Designing a minibinder against the Leptotrichia initiator protein RepB

The surface this binder covers on the Initiator RepB protein from Leptotrichia combines an exposed, aromatic-rich strand, neighboring hydrophobic helices and the start of the protein chain. The binder is a helical miniprotein of 94 residues. Every structure and outcome here comes from prediction, and none has been measured.

Target sequence: MALRNFKSKELDLFIAIISRMRDKEEEVTFSFDYLKNLIQYETSNSIETFHKELKSMYNKLIKCVYGWETEDEIVRFVLFTEYTIDKKNKTVKVGVNKKYSWVLNAITDGLFTRFELEEFVRLKSSYTKEFYRRMKQFRSTGFWSVNLDEFKRLMDIPVNYRMCDIDVKVLKPIQKELKEKYGLKIQKTYNTKGRGRPAVSGFIFTFLKPVNIENK

Starting binder: SRTVRFFRREFREILDIAEDVTADALVIVLIPLYALIAILSYIIGRAAAAGDQELFRQLQEIQRQAIELRDAARRLLFEGEGEEEYREIVRRYQ

Computed backbone of the complex, before any changes:
């Protein structure tokens, strides 16, 4: 991850831009004046200095590479496909990688996510309220995978709850309250290393409804 | 496994950045950390669907550590609290 190489003002521009690209599927256009105001850019700096910093920031931004490696594949991608600095119209246009926009959305949701208070207040179970906060953090990926011990810690579930207690007192209310709006599905995972009956080792929560070509 | 080594390496790189970053620049840590957590969630889901319980468990542990760092970094950045806790978490996982 190459963010360490960003200068302070380049980082300010980066933050300003990604914070405004949430849920964008294609191109987003920013005026120079909008960007300058958003980052409180000093008016004493020349227009040439601003162009240089904007260009430098975008060159670095395009080169931020993400991905994964498994036994079967190597995947590498960038979040932004292109940029155009239009000096005449004083705008910058930024293209988003639609296939991997869920990564960009996770970044922006994490940094600038605000829980919708109205929706939160309407939830009845305290466990559903806490789960809702976690679900919003992972909204753009559409799922949250978590082991049993971590789930219990994050949700403040009593350590002495058996799985049957968790099912009835925690998971059932969560599913009831969020299933219709978010299509919530709960899958248990199991530890198969020991002898005897497999024990629940964790959960996979899915909560995005299918969408067109951006559905993963 | 190759998958576990990849994500361990990615998390290590973030920890190296986190060691040197001042509190006011924690966004430099948080951006790659949110990306890592999201990508881990995706790959963990694939491991679960494939029935690879050992891979699932190992990736969840990496994600757990990343979430712990994320929560501490967020608290320090947005609330100005917990710098000692943040530094301890970084040292613990390096």
């Amino acid at each position: 991850m190459a963010l360490r190489n960003f200068k302070s003002k380049e980082l300010d521009l980066f933050i300003a831009i990604i914070s405004r690209m949430r849920d964008k599927e294609e191109e987003v256009t920013f005026s120079f004046d909008y960007l300058k105001n958003l980052i409180q850019y000093e008016t004493s700096n020349s227009i040439e200095t601003f162009h240089k910093e904007l260009k430098s920031m975008y060159n670095k931004l395009i080169k931020c590479v993400y991905g994964w490696e498994t036994e079967d594949e190597i995947v590498r991608f960038v979040l932004f496909t292109e940029y155009t600095i239009d000096k005449k119209n004083k705008t910058v246009k930024v293209g988003v990688n639609k296939k991997y926009s869920w990564v960009l959305n996770a970044i922006t949701d994490g940094l600038f996510t605000r829980f919708e208070l109205e929706e939160f207040v309407r939830l009845k179970s305290s466990y559903t309220k806490e789960f809702y906060r976690r679900m919003k953090q992972f909204r753009s990926t559409g799922f949250w995978s978590v082991n049993l011990d971590e789930f219990k810690r994050l949700m403040d579930i009593p350590v002495n709850y058996r799985m049957c207690d968790i099912d009835v007192k925690v998971l059932k209310p969560i599913q009831k309250e969020l299933k219709e709006k978010y299509g919530l599905k709960i899958q248990k995972t199991y530890n198969t290393k020991g002898r005897g009956r497999p024990a629940v080792s964790g959960f996979i929560f899915t909560f995005l409804k299918p969408v067109n070509i951006e559905n993963k | 496994s190759r998958t576990v080594r990849f994500f361990r390496r990615e998390f290590r790189e973030i920890l190296d950045i986190a060691e040197d970053v001042t509190a006011d620049a924690l966004v430099i840590v948080l951006i790659p950390l949110y990306a890592l957590i999201a990508i881990l969630s995706y790959i963990i889901g694939r491991a679960a669907a494939a029935g690879d319980q050992e891979l699932f468990r190992q990736l969840q542990e990496i994600q757990r550590q990343a979430i712990e760092l994320r929560d501490a970094a967020r608290r320090l950045l947005f609330e100005g609290e917990g710098e000692e806790e943040y530094r301890e978490i970084v040292r613990r996982y390096q």

At the outset, the binder's first helix lies along target residues G67 to E71, its second runs from target L11 past I107 to W68, and its third reaches target G110. All mutations are in the binder, and each mutant is compared with the parent sequence, meaning the best design so far.

1. What does R2M do at the tip of the first helix? It is predicted to be harmless. Although the binder shifts, methionine keeps the hydrogen bond that arginine makes to target E71. That bond uses the binder's backbone, which probably explains why the positive side chain can go.

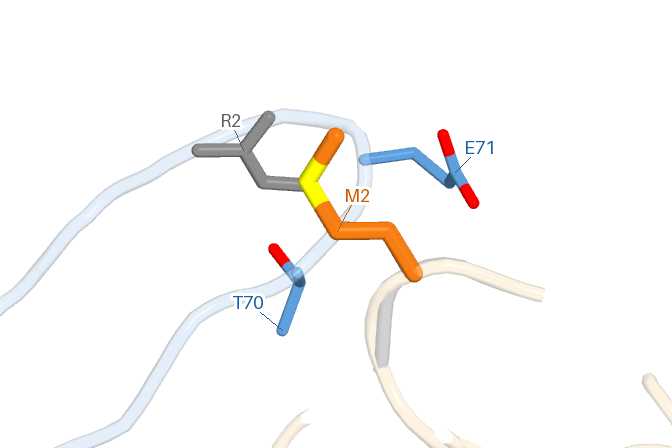
R2M beside target T70 and E71, with the old side chain gray, the new one orange and target residues blue. Each close-up shows one of several predicted models, with close polar atoms joined by dashes; the text follows the consensus of the predictions, so the two can differ.

2. How does the binder take D16N in the first helix with F56M and R74H in the third? The mutant is computed to be neutral. Position 16 gives up its backbone hydrogen bond to target R4, and position 56 stays clear of the target. Histidine 74 rests against target R114 instead of bonding to the backbone of target G110. Neither lost bond appears essential in this combination.

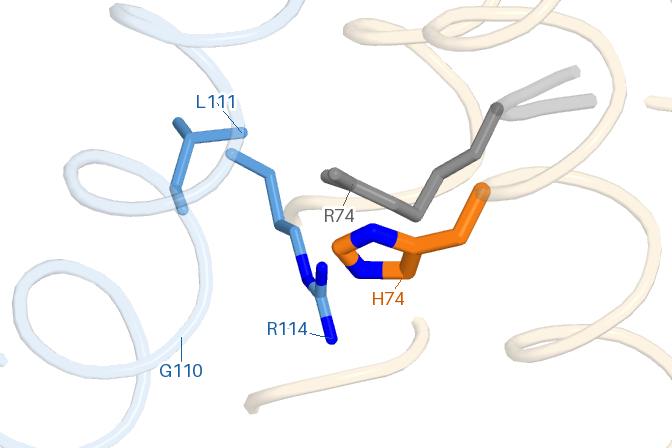
R74H with target G110, L111 and R114.

3. Does a bulky aromatic in the third helix, D71Y, make a difference? The predicted effect is negligible. Neither aspartate nor tyrosine holds a lasting contact with the target. Elsewhere, binder R9 gains a salt bridge to target E69, without improving the result.

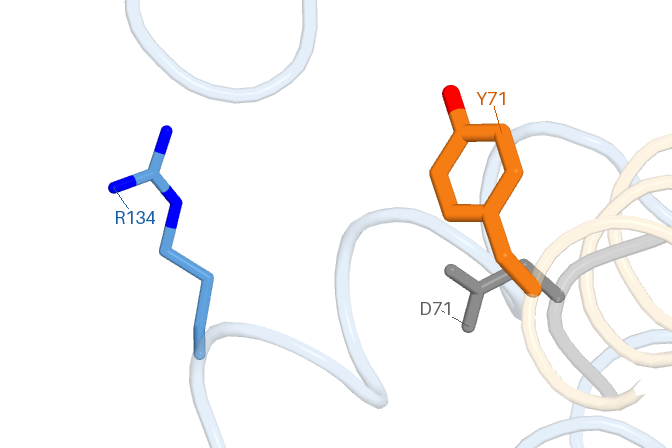
D71Y shown with target R134.

4. What about a small polar residue at the same place, D71S? This too is predicted to be harmless, and serine also stays off the target. Acidic, aromatic and small side chains all fare alike, suggesting that position 71 has little role in recognition.

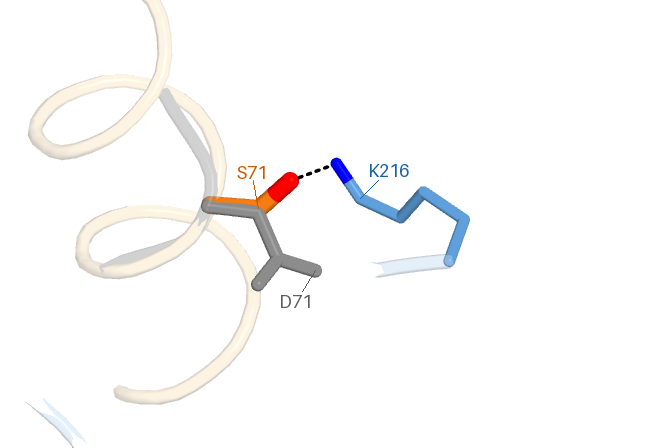
D71S shown with target K216.

5. What comes of combining F6Y and D16E in the first helix with I44L in the second? The computed outcome is essentially unchanged. Tyrosine keeps phenylalanine's packing along target G67, W68 and E69, loses target R76, and adds a hydrogen bond to the backbone of G67. E16 only grazes target R4, and position 44 remains out of contact. Either ring seems able to lie against this strand.

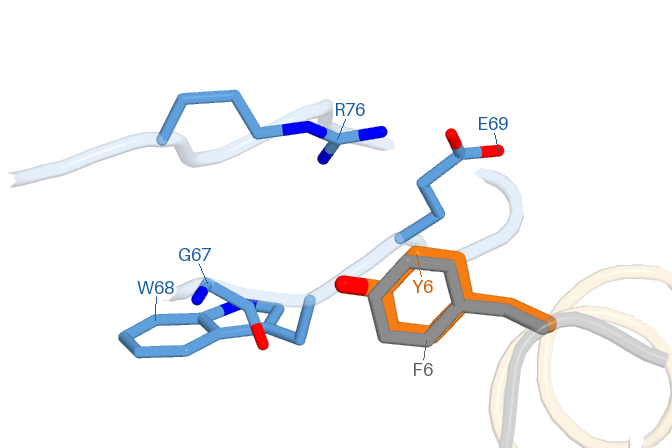
F6Y against target G67, W68, E69 and R76.

6. How does Y34V, midway along the second helix, fare? It is predicted to be harmless. Tyrosine packs against target I107, G110 and L111 and hydrogen-bonds to the backbone of G110. In a shifted pose, valine keeps only the packing on I107 and G110, so a smaller hydrophobic group apparently suffices.

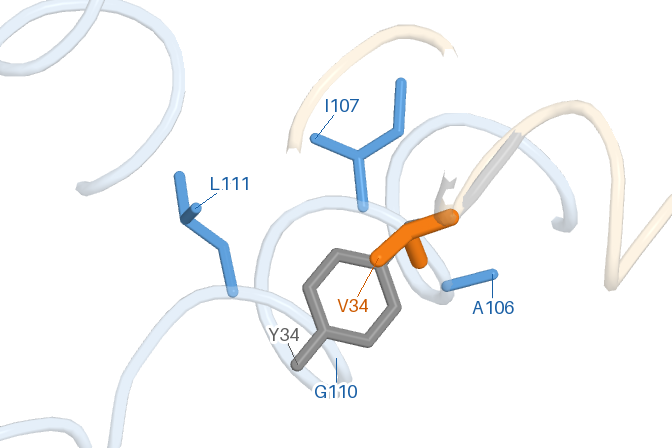
Y34V with target A106, I107, G110 and L111.

7. And A35R, one residue further on? This mutation is computed to be strongly unfavorable. Alanine sits against target Y66 and I107. Arginine touches both and reaches target V103 as well, but the binder moves. A long, charged side chain probably fits poorly in this hydrophobic spot, where it would have to shed water with no acidic partner to compensate.

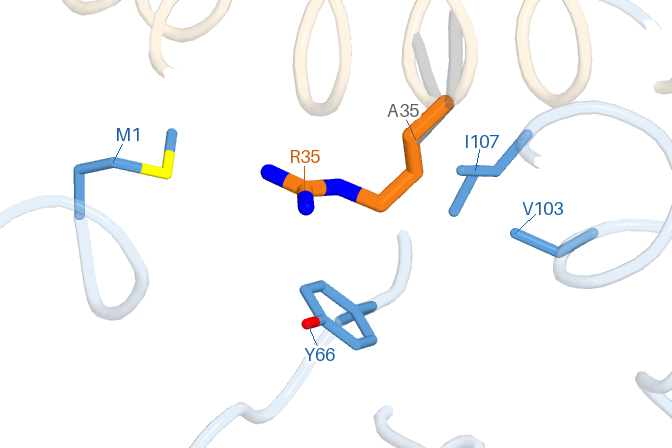
A35R among target M1, Y66, V103 and I107.

8. What happens with one mutation in each helix, F6I, A38S and F78G? Together they are predicted to be harmful. Isoleucine keeps only target E69 from the stretch that phenylalanine covers. Serine 38 presses on target W102, which alanine only brushes, and glycine 78 loses a slight touch on target L111. The pose also shifts. Losing the flat ring at 6 is a plausible cause, as is a helix-loosening glycine, but this mutant cannot separate them.

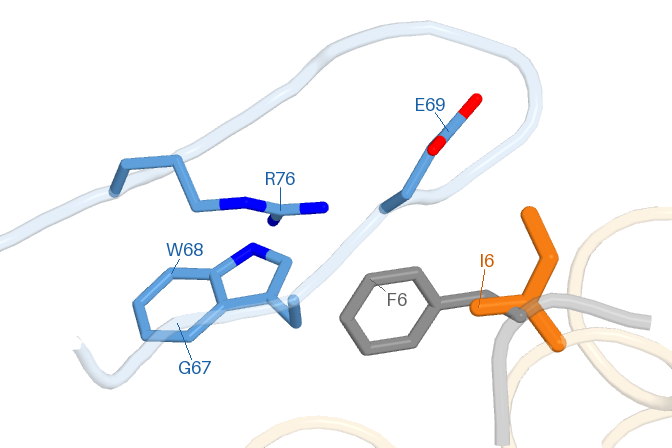
F6I with target G67, W68, E69 and R76.

9. Where does T3Y in the first helix, joined by Q53I and F56H in the third, leave the design? The computed result is unfavorable. Threonine hydrogen-bonds to the backbone of target E69, whereas tyrosine spreads over target E69 to E71 and bonds to E71. The binder shifts, and its R2 loses the backbone bond to E71. The larger ring may disturb how the helix tip sits, though positions 53 and 56, both off the target, could contribute through the fold.

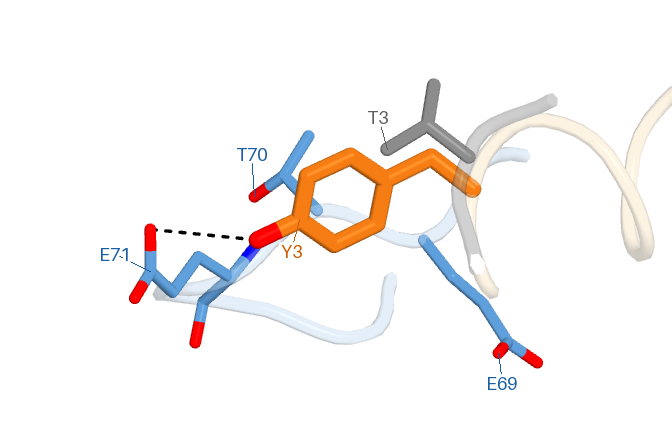
T3Y beside target E69, T70 and E71.

10. Does swapping an acid for methionine in the third helix, E54M, matter? Little changes in the prediction. Neither side chain engages the target. Binder T3 loses its bond to the backbone of target E69 at no evident cost, suggesting that this bond is dispensable.

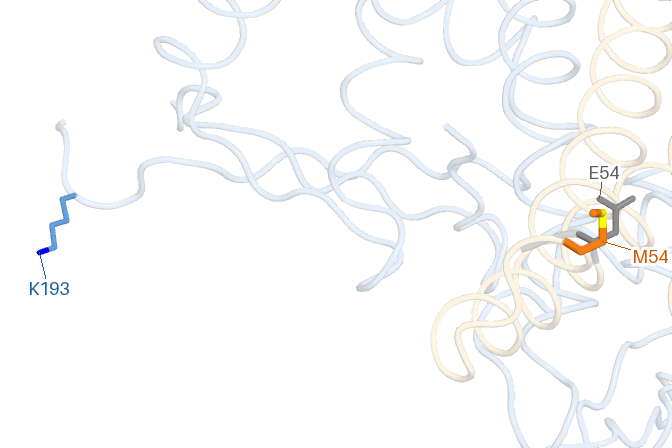
E54M shown with target K193.

11. What follows from R70A, further along that helix? The mutation is predicted to be harmless. Arginine has no stable target partner to lose, and alanine, which suits helices well, finds none. New packing elsewhere, including binder I44 on target F143, brings no net gain.

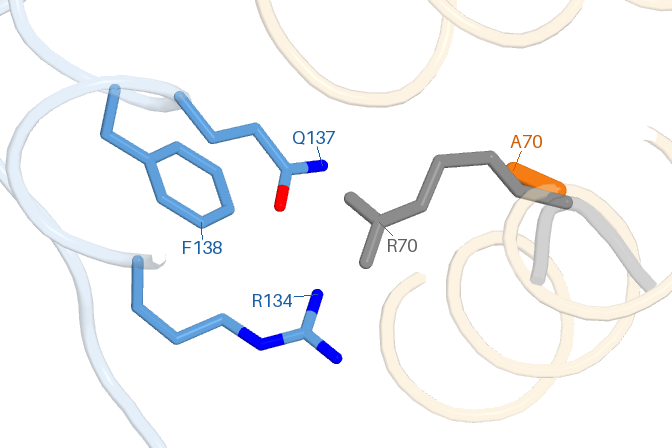
R70A shown with target R134, Q137 and F138.

12. How do S41D and I43M in the second helix work alongside R74E? The combination is predicted to be helpful and becomes the parent sequence. Position 41 stays off the target, and methionine 43 packs on target W68 as isoleucine does. Glutamate 74 gives up arginine's bond to the backbone of target G110 and only skims G110 and target R114. The binder resettles, with its V21 and A23 reaching target R133, F120 and E130. Removing a positive charge near target R114 may help, but no single mutation can take the credit.

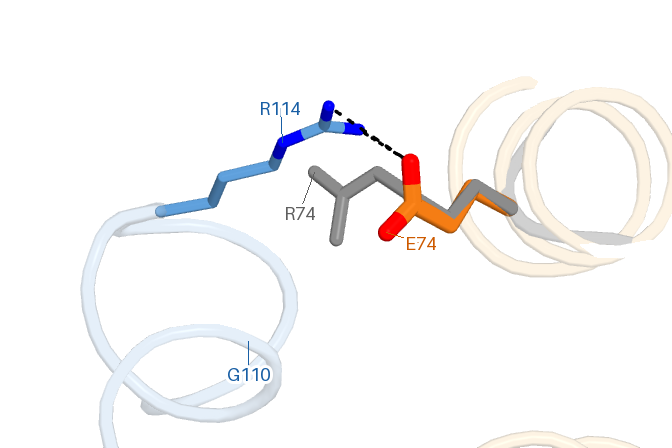
R74E with target G110 and R114.

13. On this new parent sequence, what do F7H and D16E in the first helix and L76E in the third achieve? They are computed to be neutral overall. Histidine preserves the ring contact with target W68, while E16 loses the bond to target R4. Where leucine 76 hardly meets target R133, glutamate forms a salt bridge and a backbone hydrogen bond. That gain may be offset by the other mutations, or simply be worth little.

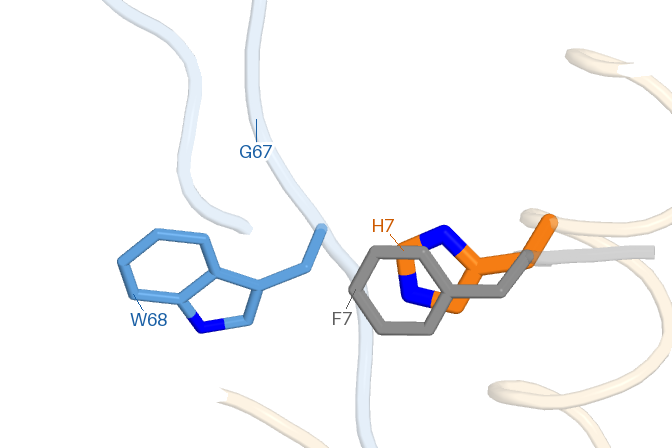
F7H with target G67 and W68.

14. What does an added hydroxyl in the third helix, F78Y, do? It is computed to be favorable and is carried into the parent sequence. Phenylalanine lies against target R114 and L117. Tyrosine keeps L117, packs on target F112 and hydrogen-bonds to the backbone of target G110. The pose changes too: binder D24 gains contacts with target F6 and the backbone of K7, while binder V21 loses its bond to target R133. A ring that both packs and bonds may anchor this arrangement.

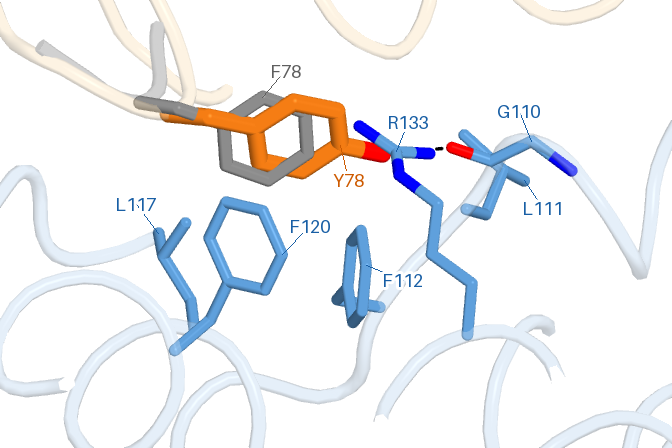
F78Y among target G110, L111, F112, L117, F120 and R133.

15. What is the effect of reversing a charge in a binder loop with E81K? The prediction is that it is harmful, so the parent sequence stays. Neither residue contacts the target, so local contacts do not explain this. Further away, binder D24 loses its hold on target F6 and K7 and pairs with target R114, hinting at an indirect effect.

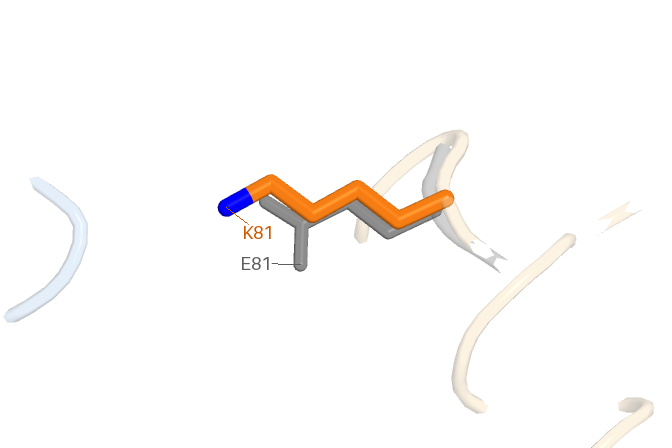
E81K, with no target residue close enough to be drawn.

16. What of D24T, I39L and R46E, spread along the second helix? This mutant is computed to be unfavorable. Aspartate 24 nestles against target F6, K7, S8 and L11 and bonds to the backbone of K7 and S8, while threonine makes only glancing contacts. Leucine 39 keeps target W68 and W102 but trades target V103 for F77. Glutamate 46 loses arginine's salt bridge to target E73 and may repel that acid. The pose shifts, and either polar loss could be responsible, though neither is tested alone.

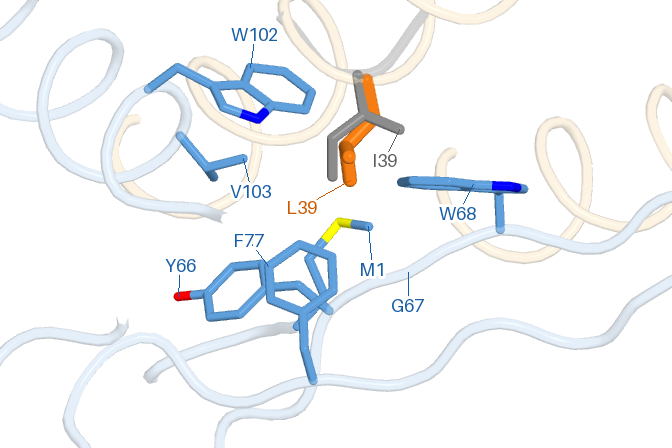
I39L among target M1, Y66, G67, W68, F77, W102 and V103.

The best design overall is mutant 14, which carries S41D, I43M, R74E and F78Y. It is predicted to bind better than the starting design, and its interface is modelled with confidence.

Final binder: SRTVRFFRREFREILDIAEDVTADALVIVLIPLYALIAILDYMIGRAAAAGDQELFRQLQEIQRQAIELRDAAERLLYEGEGEEEYREIVRRYQ

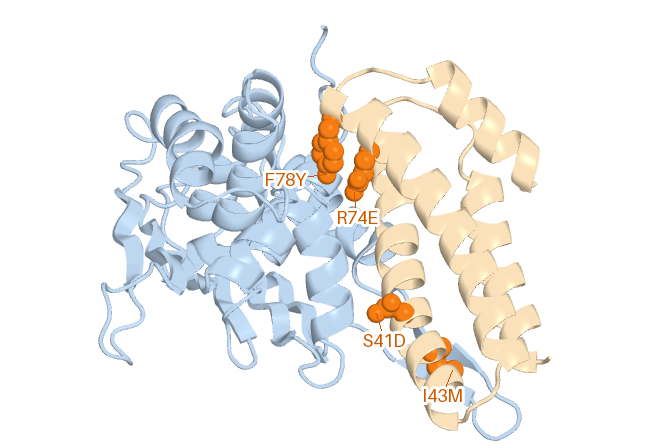
The final complex, with the target pale blue, the binder pale orange and side chains that differ from the start as orange spheres.

The predictions favor a hydrophobic second helix at the center of the interface. Binder I31, Y34 and A35 cover the patch around target I107, while A38, I39, Y42 and M43 meet target W68 and W102. Position 35 appears to need a small, uncharged residue, and arginine there is the clearest thing to avoid. Position 34 accepts valine. On the first helix, rings at 6 and 7 suit the strand around target W68. On the third, tyrosine is preferred to phenylalanine at 78, where it reaches the backbone of target G110.

At the edges, the predictions support keeping binder D24 against the backbone of target K7 and S8, R46 opposite target E73, and threonine rather than tyrosine at 3, though this evidence comes from combined mutations. They also favor retaining D41, M43 and E74 as a set and avoiding lysine at 81. Positions 2, 54, 70 and 71 tolerate the replacements tried, and extra contacts alone do not ensure better predicted binding.